The site on this target, a DUF493 domain-containing protein from Bacteroidota, posed a mixed chemical problem: nonpolar side chains lay among charged ones, across helices, strands and loops, and a binder had to accommodate both. The structures and binding effects described here were all predicted, not measured.

Target sequence: MEQEEEKDFYDRLRKELAESTSWPSDYLFKFIVATDDNKIQTIHKIFDNSGAVIESRQSRKGKYTSISVTIHLADPDAVIEYYKQVSRIEGVISL

Starting binder, a 78-residue minibinder: SLLEEPEAAFDSIEAYLKSQGINTDMVRHDFNLVVRDKDKIINLFEGLLAFELLGDPELKASVEEVIKKIRANPGPIQ

Each variant was compared with its parent, the best design up to that point. All changes were in the binder, and the partners named for its residues belong to the target.

The first variant combined D25S and L44F. Binder Asp25, in helix 2, lay near the like-charged Glu16, while Leu44, in helix 3, only grazed Ile93. The variant was predicted to bind more tightly and became the parent. Ser25 hydrogen-bonded to Glu16 and met Phe9, and Phe44 packed against Ile93. Relief of repulsion and fuller nonpolar contact could each have contributed.

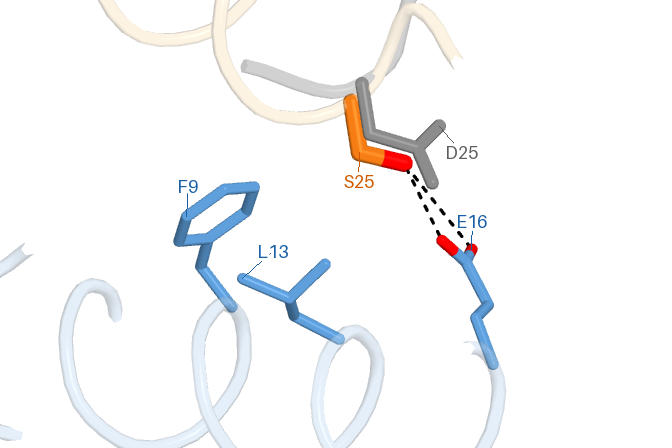
D25S near target Phe9, Leu13 and Glu16, with the old side chain gray, the new one orange and target residues blue. Only one of the repeated predictions is pictured each time, with dashes for its possible hydrogen bonds; the description keeps to bonds found in a majority of the models.

E46K and A50L altered helix 3, where Glu46 formed a salt bridge with Lys63 and a hydrogen bond to Tyr64, and both residues lay against that tyrosine. This form performed far worse than the parent in the prediction. Leu50 reached Ser59, but Lys46 lost both polar interactions. Placing a positive charge near target Lys63 was a plausible cause, although the bulkier leucine may also have mattered.

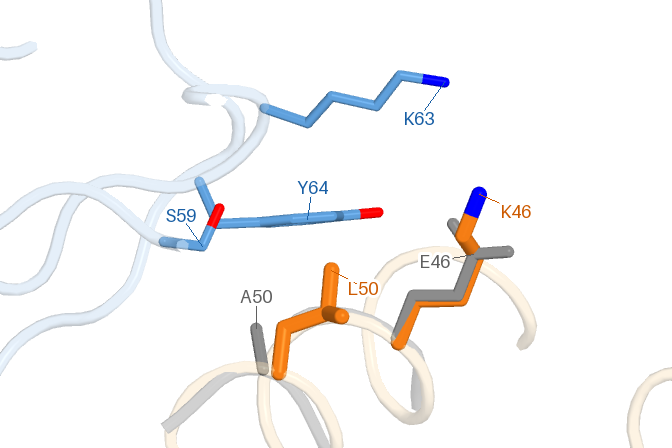
E46K and A50L with target Ser59, Lys63 and Tyr64.

In helix 2, M26A and H29Y replaced a methionine that touched Phe9, Leu13, Tyr83 and Ser94, and a histidine that hydrogen-bonded to Glu6 beside Phe9. Carrying these changes, the modelled complex appeared less stable. Ala26 no longer reached Phe9 or Leu13, and Tyr29 kept its packing without the hydrogen bond. Either loss could have been responsible.

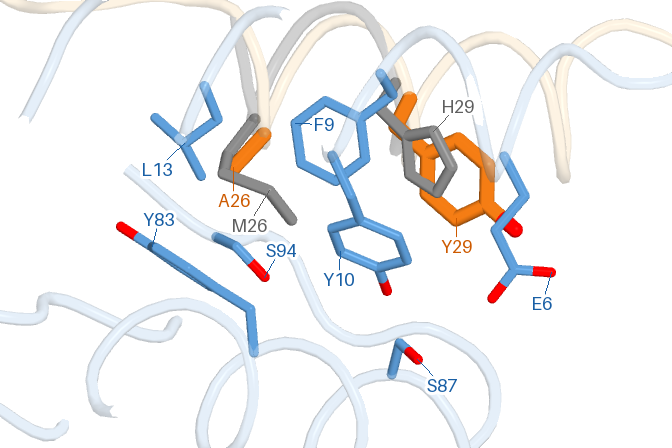
M26A and H29Y with target residues including Glu6, Phe9, Leu13 and Tyr83.

E46L was paired with F51L. Glu46 engaged Lys63 and Tyr64, while Phe51, also in helix 3, spread over Ile32, Arg57 to Ser59 and Tyr64 to Ser66. In their presence, predicted binding was diminished. Leu46 retained only packing on Tyr64, and Leu51 missed Arg57, Gln58 and Thr65, suggesting that leucine could stand in fully for neither the carboxylate nor the broad ring.

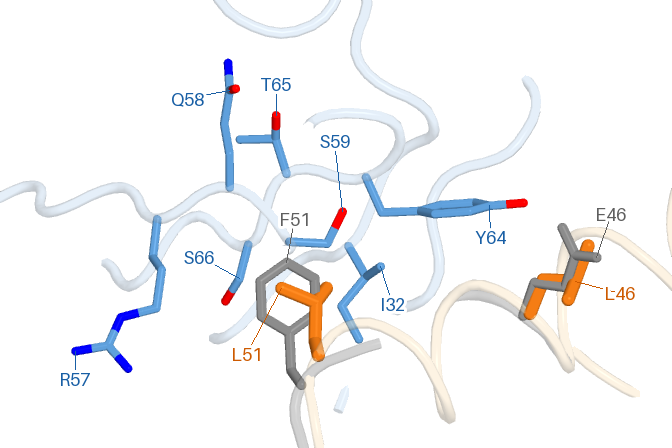
F51L and E46L with target Ile32, Arg57 to Ser59 and Tyr64 to Ser66.

P6V and N23L changed Pro6 in helix 1, which had no consistent target contact, and the loop residue Asn23, which hydrogen-bonded to Glu16. If both were made, binding was expected to improve, and this variant became the parent. Val6 also lacked a steady partner, and Leu23 merely brushed target Leu17 and Ser20. The contacts did not explain the gain.

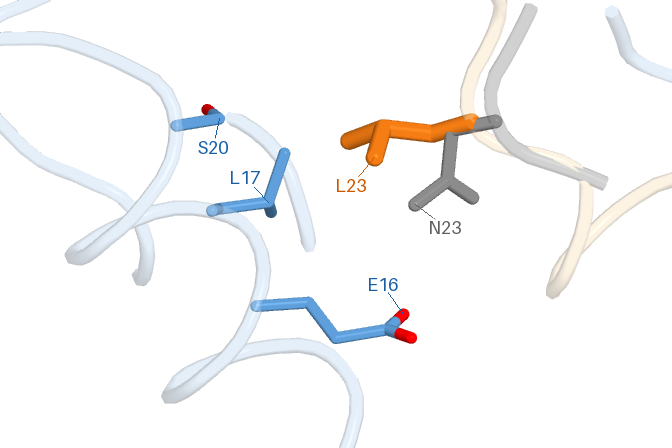
N23L with target Glu16, Leu17 and Ser20.

F44M and L53I exchanged nonpolar residues at Phe44, which rested on Ile93, and at the loop residue Leu53, which rested on Leu95. Variant and parent were predicted to bind about equally, so the parent was retained. Met44 still covered Ile93, whereas Ile53 only skimmed Lys30, Ile32 and Leu95. Binder Leu23 gained packing as backbone hydrogen bonds to Ser94 were lost, so small effects may have cancelled.

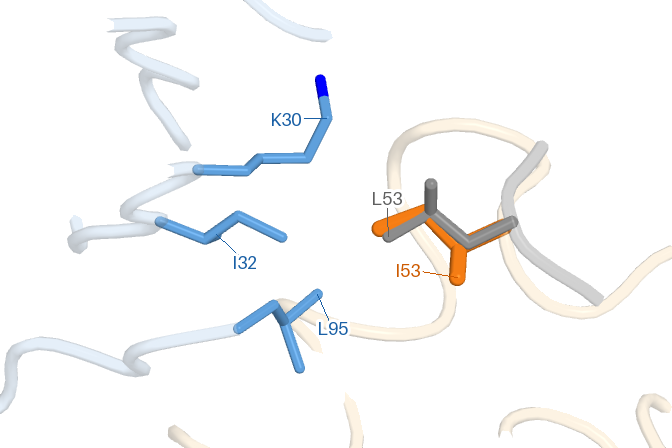
L53I with target Lys30, Ile32 and Leu95.

A50M and L53E replaced the alanine against Tyr64 and the leucine against Leu95. Against the target, this form was computed to perform much worse. Glu53 traded its nonpolar contact for a salt bridge with Lys30, and Met50 reached Ser59, while binder Phe51 lost Arg57 and Gln58. A larger residue at position 50 may have displaced the neighbouring ring, and the new ion pair evidently did not rescue the design.

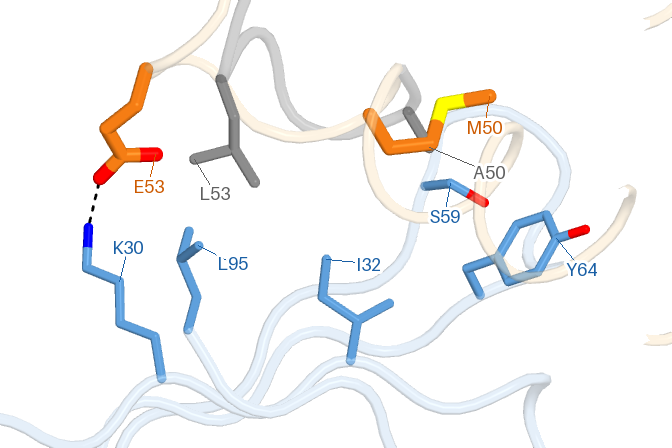
A50M and L53E with target Lys30, Ile32, Ser59, Tyr64 and Leu95.

V27A accompanied F44W. Val27, in helix 2, made a backbone-to-backbone hydrogen bond with Ser94 and packed on Leu95; Phe44 lay on Ile93. With this pair, the predicted complex appeared less stable. Ala27 kept the backbone bond but lost Leu95, Trp44 still met Ile93, and binder Asp30 lost its hydrogen bonds to Ser94. Too little bulk at 27 or too much at 44 may have unsettled the fit along this strand.

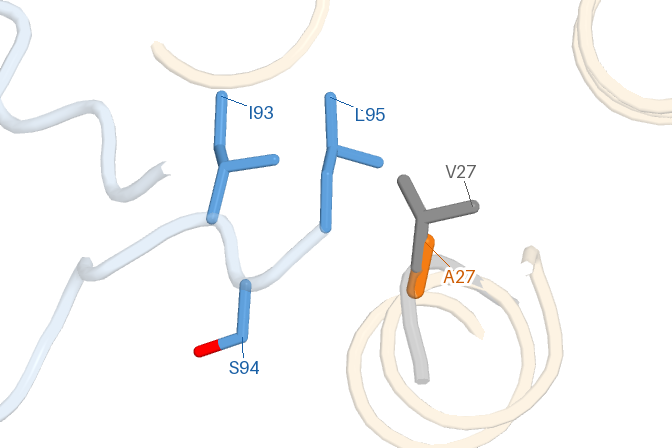
V27A with target Ile93, Ser94 and Leu95.

L17K and V27H involved two binder residues near target Leu95: Leu17, in helix 1, grazed it, and Val27 packed against it while bonding to Ser94. Modelled binding was sharply diminished. The binder shifted, Lys17 settled against Leu95, and His27 lost both of valine's interactions, only brushing Phe9. Binder Ser25 and Met26 also came off Phe9. A polar ring probably fitted poorly at 27, though the lysine's share was unresolved.

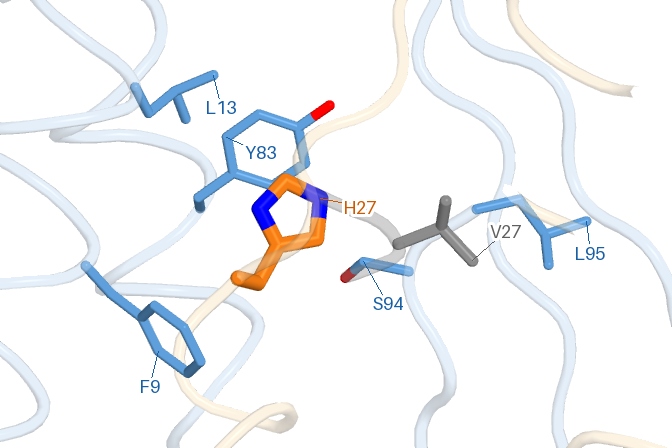
V27H with target Phe9, Leu13, Tyr83, Ser94 and Leu95, the old binder superimposed on the new placement.

H29Y was next combined with D30R. His29 hydrogen-bonded to Glu6, and Asp30, also in helix 2, bonded to the backbone and side chain of Ser94. These changes were expected to compromise binding. Tyr29 kept only its contact with Phe9, and Arg30 bonded to the backbone of Val92 instead. The longer side chains seemed unable to reproduce the original polar geometry.

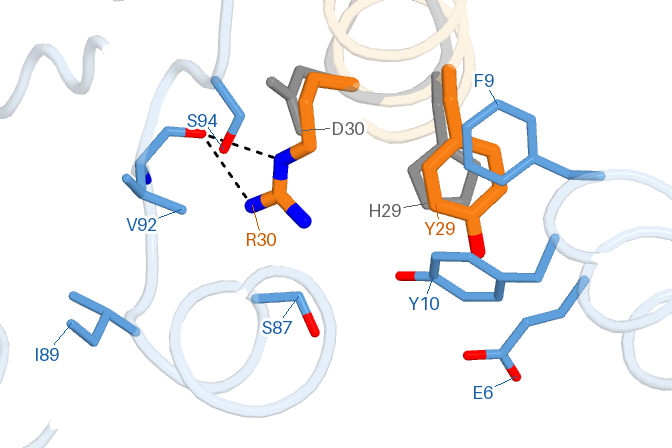
D30R and H29Y with target residues including Glu6, Phe9, Val92 and Ser94.

L17F came with the reversion S25D. Binder Leu17 grazed Leu95, and Ser25 touched Phe9 and bonded to Glu16. Set against the parent, the variant had similar predicted affinity and was not carried forward. Phe17 packed on Leu95, while Asp25 met Phe9 and Leu13 but again faced the like charge of Glu16. Either both changes were mild, or added packing offset the repulsion.

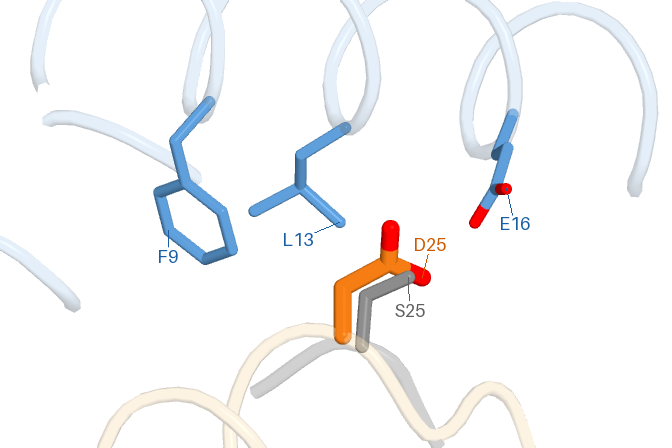
S25D with target Phe9, Leu13 and Glu16.

L17F was then joined to F51W, enlarging both the light contact with Leu95 and the ring spanning Ile32, Arg57 to Ser59 and Tyr64 to Ser66. This form performed far worse in the model. Phe17 again met Leu95 and Trp51 kept all of phenylalanine's partners, but binder Leu48 lost Ile93 and Leu95. Since L17F had been tolerated alongside S25D, the tryptophan was the likelier cause, perhaps by propping helix 3 away from the target.

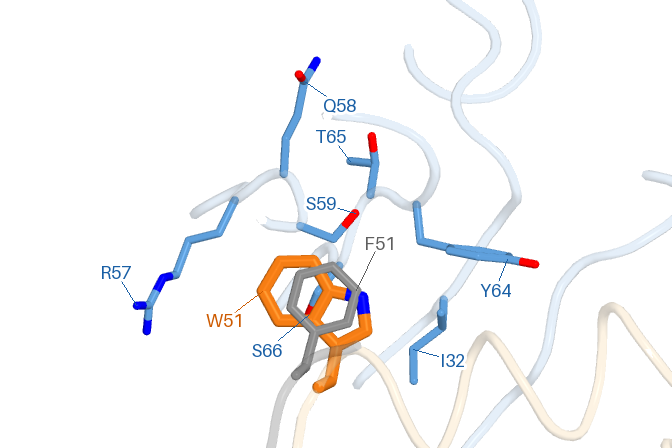
F51W with target Ile32, Arg57 to Ser59 and Tyr64 to Ser66.

E46N and L48S both lay in helix 3, where Glu46 held Lys63 and Tyr64 and Leu48 covered Ile93 and Leu95. Carrying them, the complex was predicted to be far less stable. The binder could not be placed reliably, so no new contacts could be assigned. Removing a charged anchor and a nonpolar one together may have left the helix with too little to hold it.

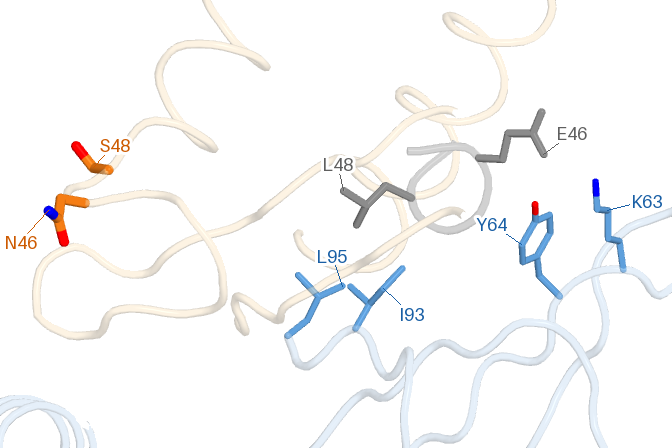
E46N and L48S with target Lys63, Tyr64, Ile93 and Leu95, the variant superimposed on the earlier design's placement.

L17D and F44T put polar groups where binder Leu17 skimmed Leu95 and Phe44 packed on Ile93. In their presence, computed binding fell steeply. Asp17 found no lasting partner, and although Thr44 still touched Ile93, helix 2 lost hydrogen bonds to Ser94 and Glu6. Poorer nonpolar cover, or disturbance of the binder's own fold, could have accounted for this.

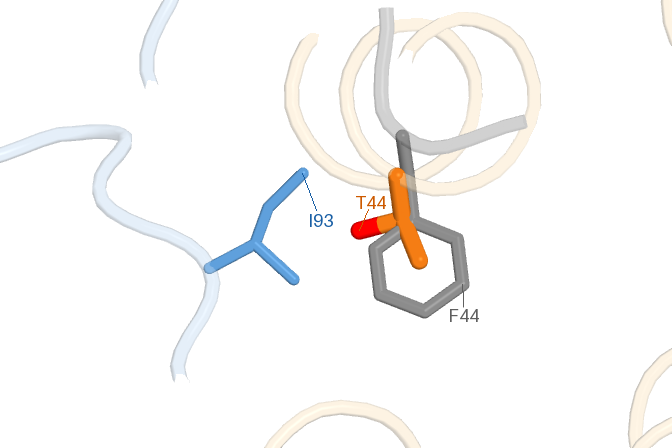
F44T with target Ile93.

S25D was combined with L48E, replacing the serine bonded to Glu16 and the leucine lying on Ile93 and Leu95. Were both made, binding would be expected to suffer severely. Asp25 made the same contacts as before, while Glu48 hardly reached either aliphatic partner. Given the earlier tolerance of S25D, a carboxylate facing this nonpolar patch was the more probable cause.

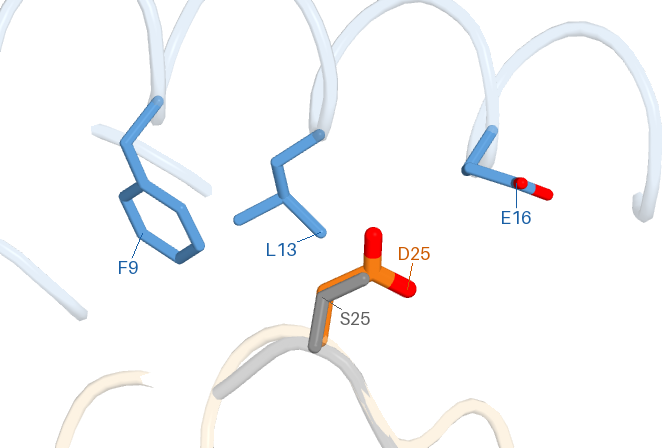
S25D alongside target Phe9, Leu13 and Glu16.

V27Q and E46F changed the valine at Ser94 and Leu95 and the glutamate at Lys63 and Tyr64. Relative to the parent, the variant was predicted to bind much more weakly. Gln27 stayed against Leu95 without the backbone bond, and Phe46 stayed against Tyr64 without the salt bridge or hydrogen bond. Packing alone apparently did not make up for these polar interactions.

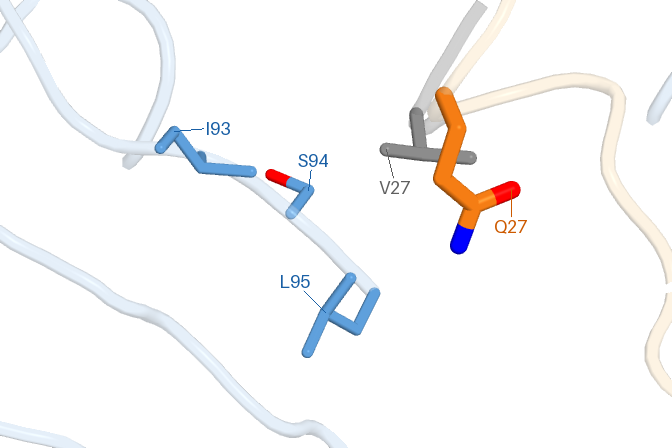
V27Q with target Ile93, Ser94 and Leu95.

V27I was paired with G47M. Val27 engaged Ser94 and Leu95, and Gly47, in helix 3, lightly contacted Ile32, Tyr64 and Ile93. Against the target, this form was predicted to perform worse. Ile27 kept valine's interactions and added Ile93, and Met47 packed on Ile32, Val33, Ala34, Tyr64 and Ile93. However, binder Leu48 lost Leu95 and Asp30 lost a bond to Ser94, suggesting that the added bulk crowded an already close fit.

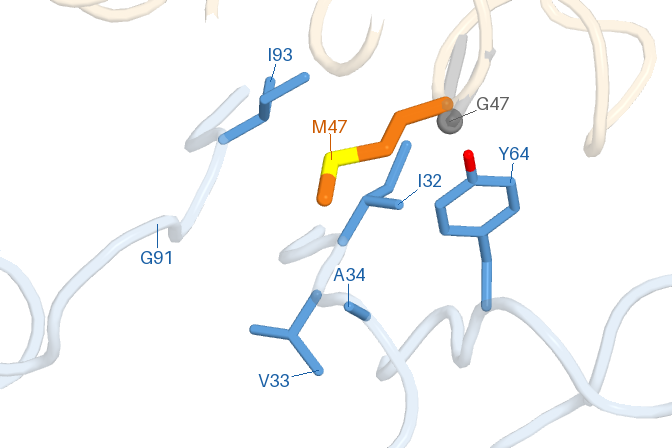
G47M with target residues including Ile32, Val33, Ala34, Tyr64 and Ile93.

The best design overall carried P6V, N23L, D25S and L44F. It was predicted to bind better than the starting binder, through a confidently modelled interface.

Final sequence: SLLEEVEAAFDSIEAYLKSQGILTSMVRHDFNLVVRDKDKIINFFEGLLAFELLGDPELKASVEEVIKKIRANPGPIQ

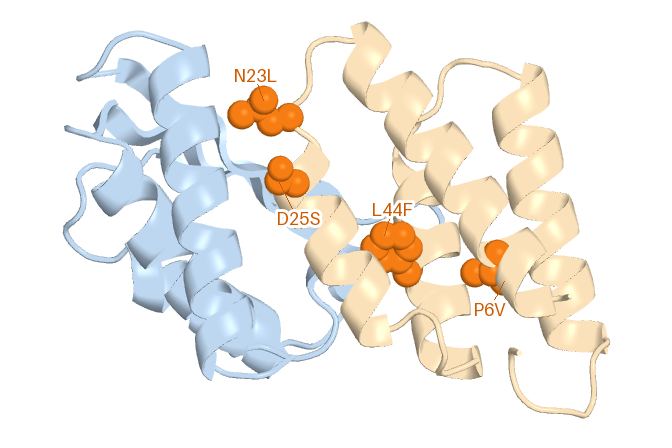
The final complex, with the target pale blue, the binder pale orange and side chains that differ from the start shown as orange spheres.

The predictions favored an interface carried by binder helices 2 and 3, although paired changes left each position's role an inference. In helix 2, they favored a long nonpolar Met26 against target Phe9, Leu13 and Tyr83, a compact Val27 with its backbone bonded to Ser94, and His29 and Asp30 as hydrogen-bonding partners for Glu6 and Ser94. Serine suited position 25, though aspartate was tolerated alongside L17F. In helix 3, they favored phenylalanine or possibly methionine at 44 and leucine at 48 over target Ile93 and Leu95, an acidic Glu46 facing Lys63 and Tyr64, small residues at 47 and 50, and phenylalanine at 51 in preference to leucine or tryptophan. They disfavored charged or polar replacements at 17, 27, 44, 48 and 53, loss of the carboxylate at 46, and added bulk that gained local contacts while loosening those nearby.